The target is an AraC family DNA-binding response regulator from Kordia, possibly just one domain of it: MKLFKKEKEEPKIKTLEISEDIILSIMDKLSEFERKQGFLKQVTLHSLAKKLGTNPKYLSKIINIHYEKNFSSYINDLRIQYLLRELKQDDSLKTQTVKAIGKKIGFGNTESFTKTFKKHTGINPSQYLNSLKE

The starting binder is a nanobody, numbered sequentially along its chain: QVQLQESGGGLVQAGGSLRLSCAVSGSILSDYYFDWYRQAPGKQRELVASLINADITNYADSVKGRFTITRDNAKNTVYLQMNSLKPEDTAVYYCHASRADPRDDNGIIEYWGQGTQVTVSS

Folding the sequences together gives this model.
């Protein structure tokens, strides 16, 4: 008798030591946080956990397991994805400095903005902005 | 240095009640998030109850309506009231404290108690 295992299923939820209902509640609140673009403001693991009515340990673990990212990367990747969408729709962003854009989308410093942007696009923000002008 | 000391475990008949205490030293309760975990022999440790703040608590489905987590700031102690106990509640129960690390946006500071045994006989 042959048994076919067609799916890659990972029991990620069981490794968290918390019930599925609690996990799903936190994930729903994260989806709302993303929908409301909360990542454009200053946000820490502490402040987000407080806002979502959960503790930072569970929030951090859920982000790590579900998104395969630590908290900083999760937030910064959302900021870059937002910027890339806005650059297609808002011509005024194309004339702003790298420093101004990074600050506008919530980065604490230009170095982290530049590093994350290059990770997503393969080039520095200044190179990308220049390519859009022509 | 934060330390957590559990007490109140023991042997109890099914249907009975126990109250676990977690005495906290080295910090005040408002600086941390407190949880109770349990681990039965040969099983993975699992979350039982979370005290997020004065108004928000979470419970595992298996204990909802039977267990209550509370705190007493004056005594610097966190409690777990366990009612309607079942043999499947038999485990070592651990008090746990955690907070986001203020120096590392990706880090968690946490402390564990040494645990207290709860045994529920049928």
């Amino acid at each position: 008798m042959k048994l076919f295992k067609k799916e890659k299923e990972e029991p990620k939820i069981k490794t968290l030591e918390i019930s599925e209902d609690i996990i799903l509640s936190i994930m729903d609140k994260l989806s709302e946080f993303e929908r409301k673009q909360g990542f454009l403001k200053q946000v820490t693991l502490h402040s987000l956990a407080k806002k979502l009515g959960t503790n930072p340990k569970y929030l951090s673990k859920i982000i790590n397991i579900h998104y395969e990212k630590n908290f900083s990367s999760y937030i910064n990747d959302l900021r870059i994805q937002y910027l890339l969408r806005e650059l297609k729709q808002d011509d005024s962003l194309k004339t702003q400095t790298v420093k101004a854009i990074g600050k506008k989308i919530g980065f604490g410093n230009t170095e982290s903005f530049t590093k994350t942007f290059k990770k997503h696009t393969g080039i520095n923000p200044s190179q990308y902005l220049n390519s859009l002008k022509e | 240095q934060v330390q957590l000391q559990e007490s109140g475990g023991g042997l109890v008949q099914a249907g009975g009640s126990l109250r676990l205490s977690c005495a906290v030293s080295g910090s005040i309760l408002s600086d941390y998030y407190f949880d109770w975990y349990r681990q039965a022999p040969g099983k993975q440790r699992e979350l039982v109850a979370s005290l997020i703040n004065a108004d928000i608590t979470n419970y595992a489905d298996s204990v909802k309506g039977r267990f209550t987590i509370t705190r007493d700031n004056a005594k610097n102690t966190v409690y777990l009231q366990m009612n309607s106990l079942k043999p499947e509640d038999t485990a070592v129960y651990y008090c746990h404290a955690s907070r986001a690390d203020p120096r590392d946006d990706n880090g968690i500071i946490e402390y564990w108690g040494q645990g207290t045994q709860v045994t529920v006989s049928s």

The site includes the target's helical residues Ile22, Leu45, His46, Pro56, Lys57, Tyr58 and Ser60, with loop residues around Glu17 and from Gly53 to Asn55. It extends to Asn70, which leads into a helix beginning with Phe71 and Ser72. The nanobody meets this surface with all three CDRs and part of its framework. Every structure here, and every gain, loss or tie, is a computational estimate rather than a measurement.

Asn106Leu, in CDR3, ranks far below the starting design. The asparagine rests against the target's Asn70 and hydrogen bonds to the backbone of Phe71 and Ser72 and to the Ser72 side chain. Leucine is similar in size but cannot make those bonds, which may be why no reliable binding pose emerges.

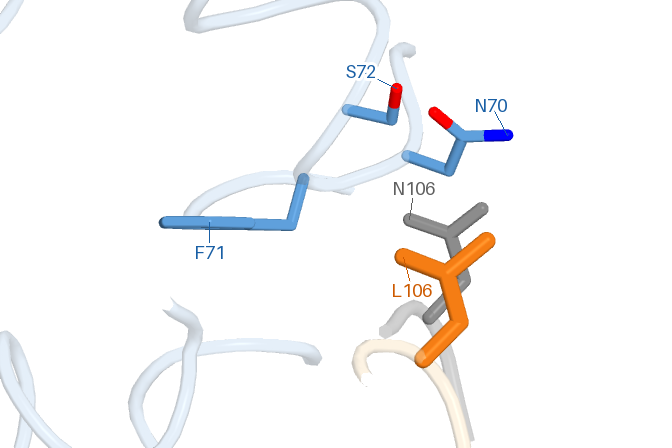
Asn106Leu beside the target's Asn70, Phe71 and Ser72, with the old side chain in gray, the new one in orange and target residues in blue. Only one of the repeated predictions is pictured each time, with dashes for its possible hydrogen bonds; a bond that most other predictions lack is treated as absent in the text.

Ile52Tyr, in CDR2, is a much poorer predicted binder. The isoleucine lies against the target's Thr54 and Asn55, whereas the tyrosine design cannot be placed with confidence. A long aromatic side chain probably does not fit so close to that loop.

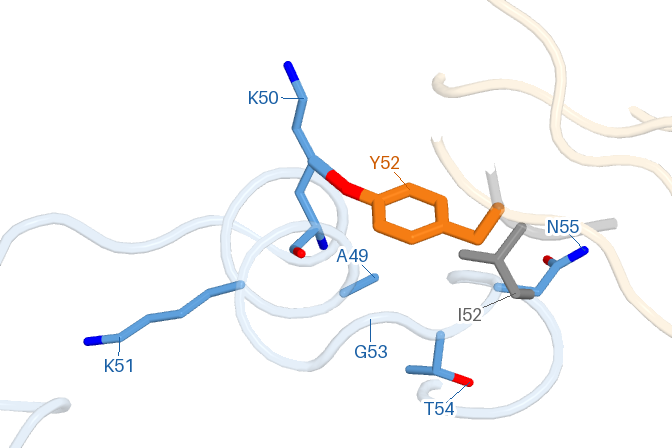
Ile52Tyr with the target's Ala49, Lys50, Lys51, Gly53, Thr54 and Asn55.

With Ala100Gly, in CDR3, predicted affinity is far lower. The alanine nestles among the target's Leu45, His46 and Pro56, while glycine only grazes the latter two. The binder's Ile108 picks up Leu45, but this apparently cannot make up for a missing methyl group and a more flexible loop.

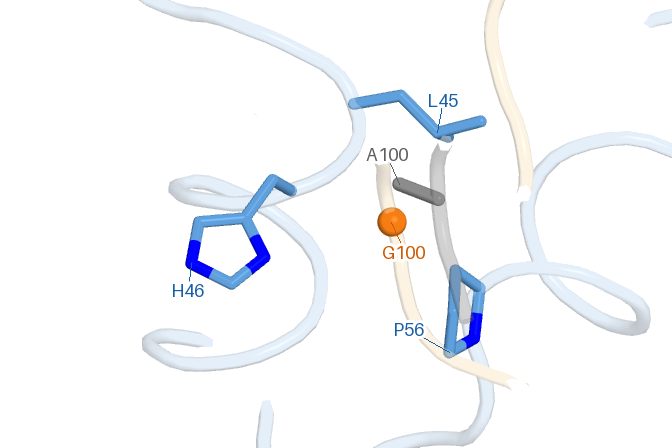
Ala100Gly with the target's Leu45, His46 and Pro56.

Asn106Ser ranks much lower. Yet serine keeps the contact with the target's Asn70 and the hydrogen bonds to Phe71 and Ser72, and the binder's Tyr33 even gains a contact with His46. The contacts do not explain this loss, though the shorter side chain may make the same bonds with poorer geometry.

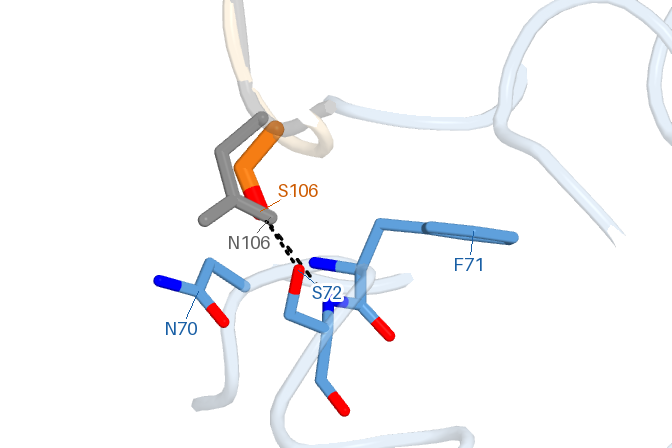
Asn106Ser with the target's Asn70, Phe71 and Ser72.

Asn106Tyr also gives a far poorer predicted binder. The asparagine's bonds to the target's Phe71 and Ser72 give way to no dependable pose at all. Tyrosine can hydrogen bond, but its hydroxyl sits beyond a bulky ring, probably too far out to serve here.

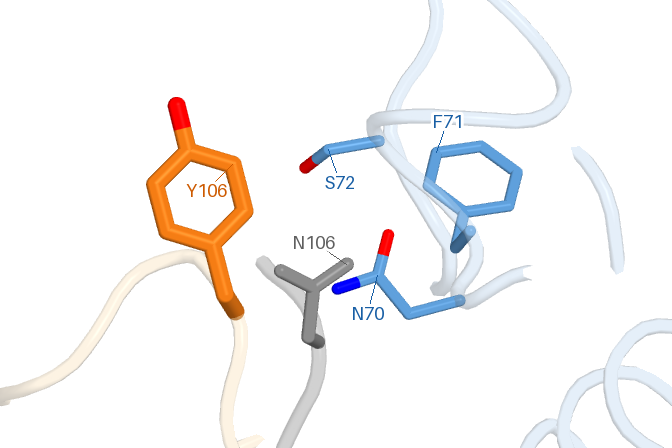
Asn106Tyr laid onto the earlier design's pose, with the target's Asn70, Phe71 and Ser72.

Tyr33Glu, in CDR1, lowers predicted affinity. The tyrosine covers the target's Asn55 and Pro56, and glutamate keeps only Asn55. The binder's Ile52 gains contacts with Ile22 and Tyr58 and a backbone hydrogen bond to Asn55, without rescuing the design. Aromatic rings pack well against proline, so that lost pairing is a likely cost.

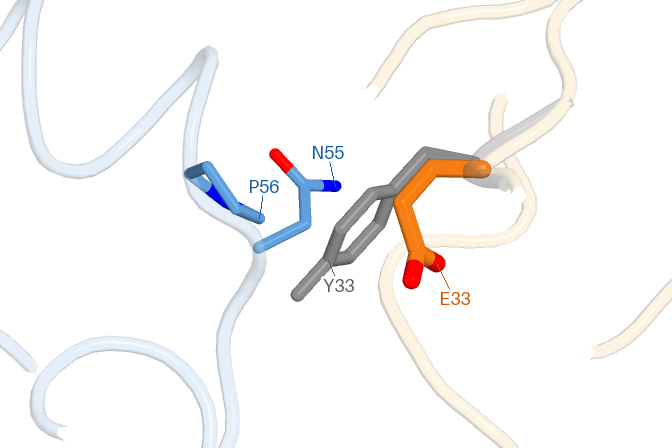
Tyr33Glu with the target's Asn55 and Pro56, the old binder laid onto the new pose.

Asp35Phe, also in CDR1, ranks far lower. The aspartate hydrogen bonds to the target's Tyr58, and with phenylalanine the complex has no trustworthy pose. The ring removes a polar partner and probably crowds the interface too.

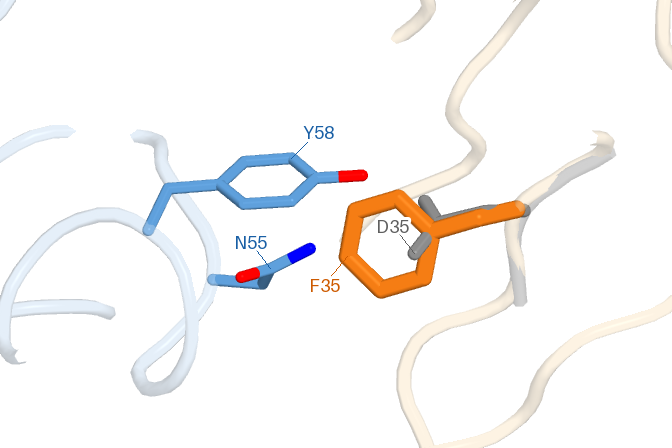
Asp35Phe laid onto the earlier design's pose, with the target's Asn55 and Tyr58.

Ile56Tyr, in CDR2, is a poorer predicted binder. Isoleucine sits against the target's Gly53, which the tyrosine hardly reaches. The compact, branched side chain seems to follow this stretch of backbone better than a larger ring does.

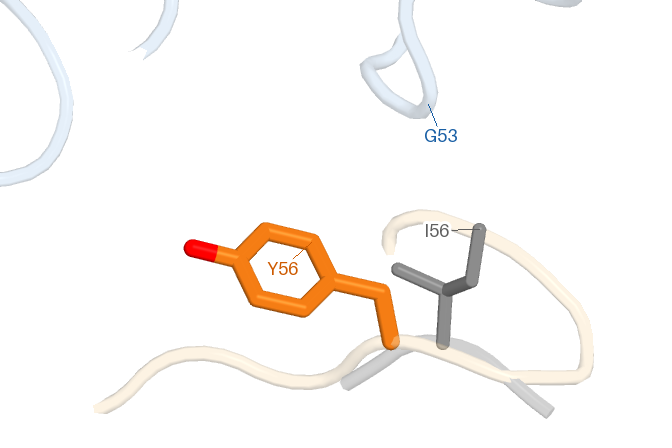
Ile56Tyr with the target's Gly53.

For Asp35Gln, predicted affinity is much lower. Glutamine could in principle inherit the aspartate's hydrogen bond to the target's Tyr58, but the pose again becomes uncertain. Together with the phenylalanine result, this suggests that the position needs a short side chain, a negative charge, or both.

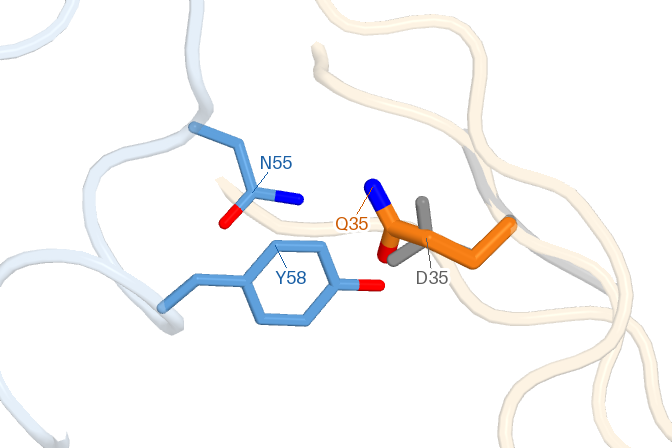
Asp35Gln laid onto the earlier design's pose, with the target's Asn55 and Tyr58.

Phe34Tyr, in CDR1, ranks higher and becomes the best design so far, so subsequent designs carry it. Neither side chain touches the target consistently, and the contacts offer no explanation. The added hydroxyl might act within the nanobody, helping to position the neighbouring Tyr33 and Asp35.

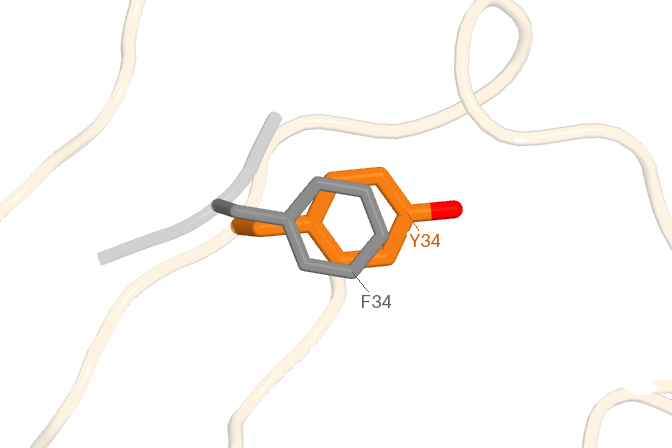
Phe34Tyr, with no target residue near enough to be drawn.

Tyr33Pro ranks far below the best design so far. Like glutamate, proline holds on to the target's Asn55 but loses Pro56. It also restricts the CDR1 backbone, which could add to the penalty.

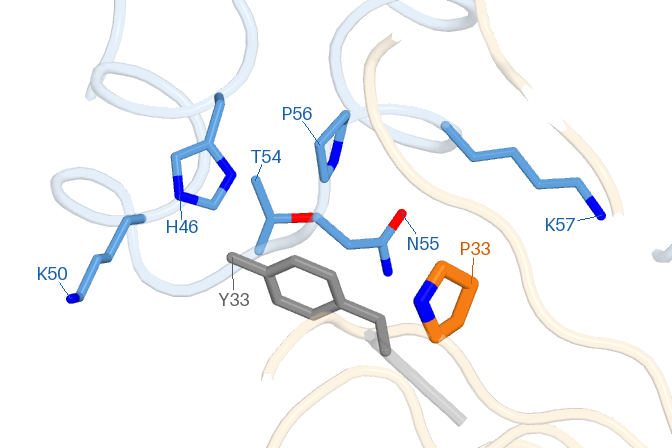
Tyr33Pro with the target's His46, Lys50, Thr54, Asn55, Pro56 and Lys57.

Tyr33Ala is a much poorer predicted binder. Again the target's Asn55 is retained and Pro56 lost, and here the nanobody shifts, bringing its Tyr37 and Trp112 against the target's Ile13. Every replacement tried at position 33 gives up Pro56, suggesting that the ring's reach to that residue helps seat the binder.

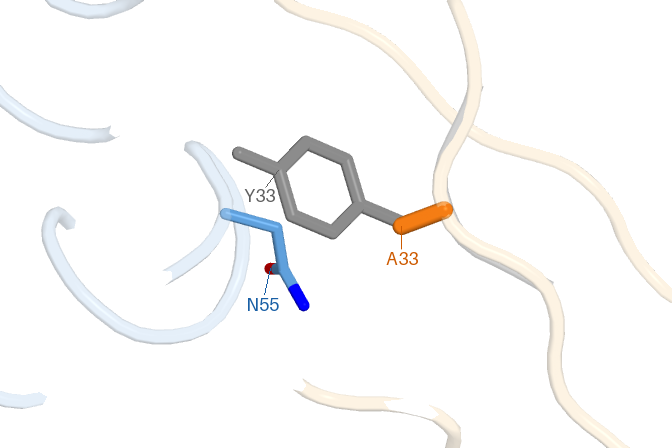
Tyr33Ala with the target's Asn55, the old binder laid onto the new pose.

With Asn106Asp, predicted affinity is higher, and the mutation joins Phe34Tyr in the best design so far. Aspartate keeps the asparagine's hydrogen bonds to the target's Phe71 and Ser72, adds one to Asn70, and packs against Ser72 as well as Asn70. The first turn of a helix exposes backbone NH groups and carries a partial positive charge, so a carboxylate is a natural partner. Asparagine's shape with a negative charge plausibly suits this spot better than the shorter serine, the nonpolar leucine or the bulky tyrosine.

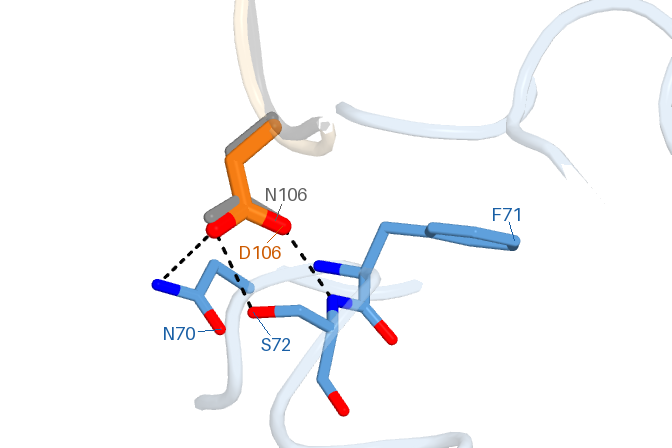
Asn106Asp with the target's Asn70, Phe71 and Ser72.

Ser98Asn, in CDR3, ranks lower than that design. Both side chains touch the target's Lys57, and asparagine adds a hydrogen bond to its backbone. The binder's Leu47, Ile52 and Ile56 also gain contacts with Tyr58, Asn55 and Gly53, respectively. However, in the best design so far Lys57 forms a salt bridge with the binder's Asp35 and a hydrogen bond with its Tyr37. Both disappear, as does the backbone hydrogen bond from Leu47 to the target's Glu17. The larger side chain seems to disturb more than it contributes.

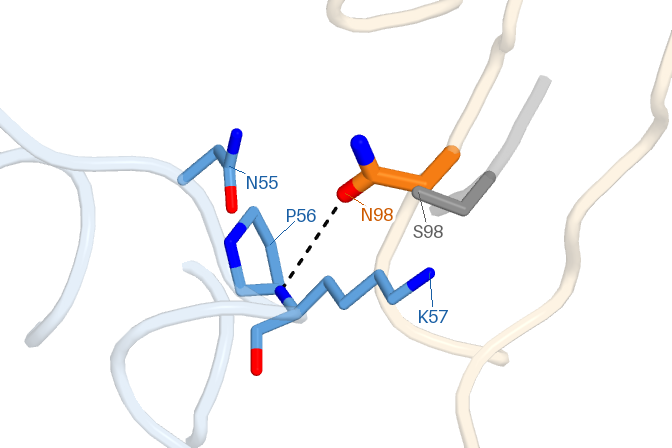
Ser98Asn with the target's Asn55, Pro56 and Lys57.

Asp106Leu gives a far poorer predicted binder. Leucine cannot reproduce the aspartate's hydrogen bonds to the target's Asn70, Phe71 and Ser72, and no convincing pose is found. This echoes Asn106Leu, now with Tyr34 present.

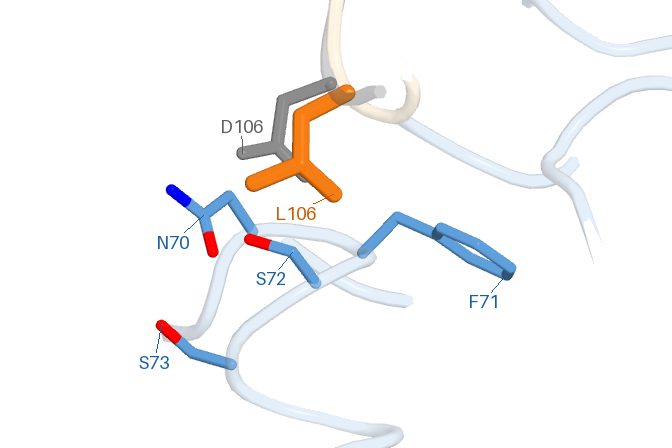
Asp106Leu laid onto the earlier design's pose, with the target's Asn70, Phe71, Ser72 and Ser73.

Leu29Ala, in CDR1, leaves predicted affinity about the same and is not kept. Neither residue has a lasting contact with the target, so the leucine's bulk appears dispensable for the interface.

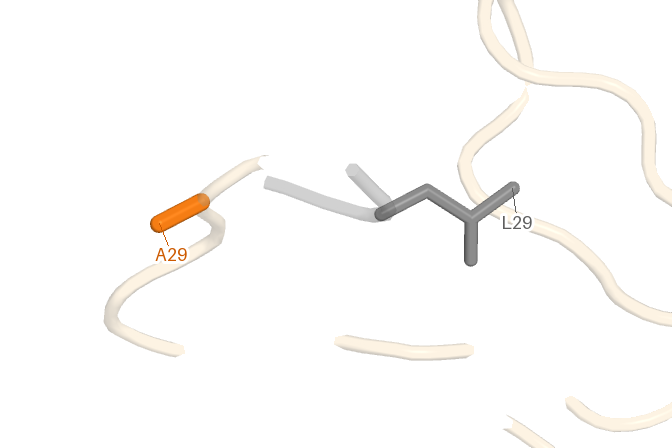
Leu29Ala with the old binder laid onto the new pose and no target residue near enough to be drawn.

Arg103Ala, in CDR3, ranks about level with the best design so far, which stays as it is. Neither arginine nor alanine steadily engages the target, and this positive charge seems to matter little.

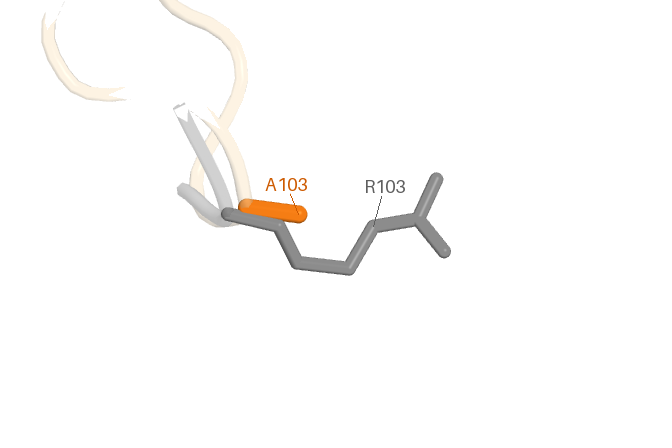
Arg103Ala, with no target residue near enough to be drawn.

With Gly107Arg, also in CDR3, predicted affinity is essentially unchanged, and the mutation is not carried forward. Glycine brushes the target's Leu45, while arginine finds no stable partner. The binder's Ala100 gains a contact with Leu45, and its Asp105 touches Thr44 and hydrogen bonds to the Leu45 backbone, but these additions bring no clear benefit.

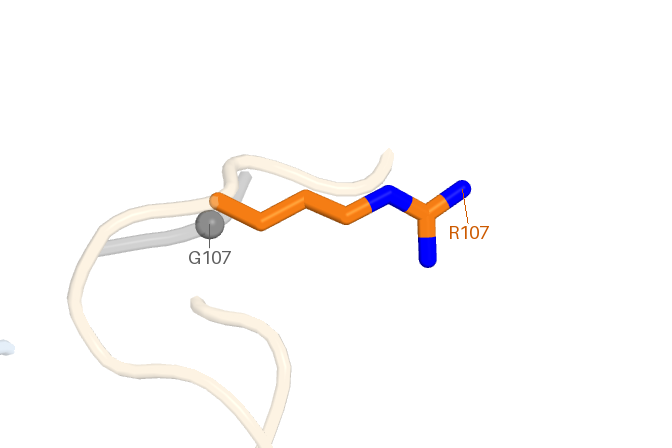
Gly107Arg, with no target residue near enough to be drawn.

The best design overall carries Phe34Tyr and Asn106Asp, ranks far higher than the start, and has a confidently predicted interface: QVQLQESGGGLVQAGGSLRLSCAVSGSILSDYYYDWYRQAPGKQRELVASLINADITNYADSVKGRFTITRDNAKNTVYLQMNSLKPEDTAVYYCHASRADPRDDDGIIEYWGQGTQVTVSS

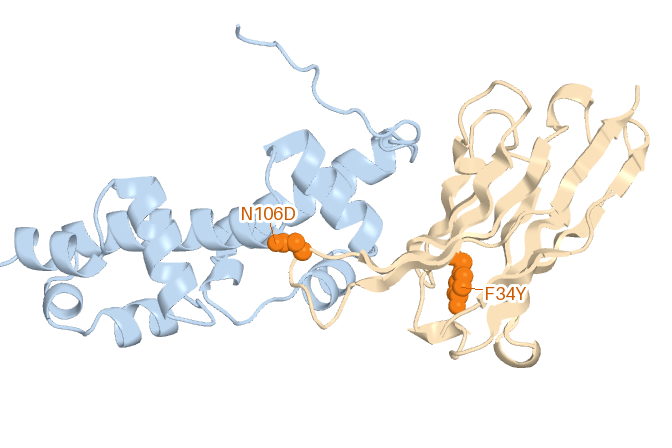
The whole final complex, with the target in pale blue, the binder in pale orange and the side chains that differ from the start as orange spheres.

For this target, the predictions favor a binder with aspartate at 106, bonding to the target's Asn70 and the start of the helix at Phe71 and Ser72. They favor covering the target's Pro56 with a tyrosine ring at binder position 33 and an alanine methyl at 100. The target's Lys57 is best met by Asp35 and Tyr37, with a small serine at 98, and compact isoleucines at 52 and 56 suit the Gly53 to Asn55 loop. Tyrosine is preferred to phenylalanine at 34, despite having no steady target contact. The binder's Ile108 against Pro56, Lys57 and Ser60, Ser50 against Tyr58, and Asn58 against Ile18 and Ile22 also support the modelled interface, though they are untested.

The predictions argue against aromatic bulk at binder positions 35, 52, 56 and 106, glutamine at 35, leucine or serine at 106, and losing the ring at 33 or the methyl at 100. Positions 29, 103 and 107 tolerate the mutations tried. An extra hydrogen bond is not worth pursuing if it costs the interactions already holding the target's Lys57.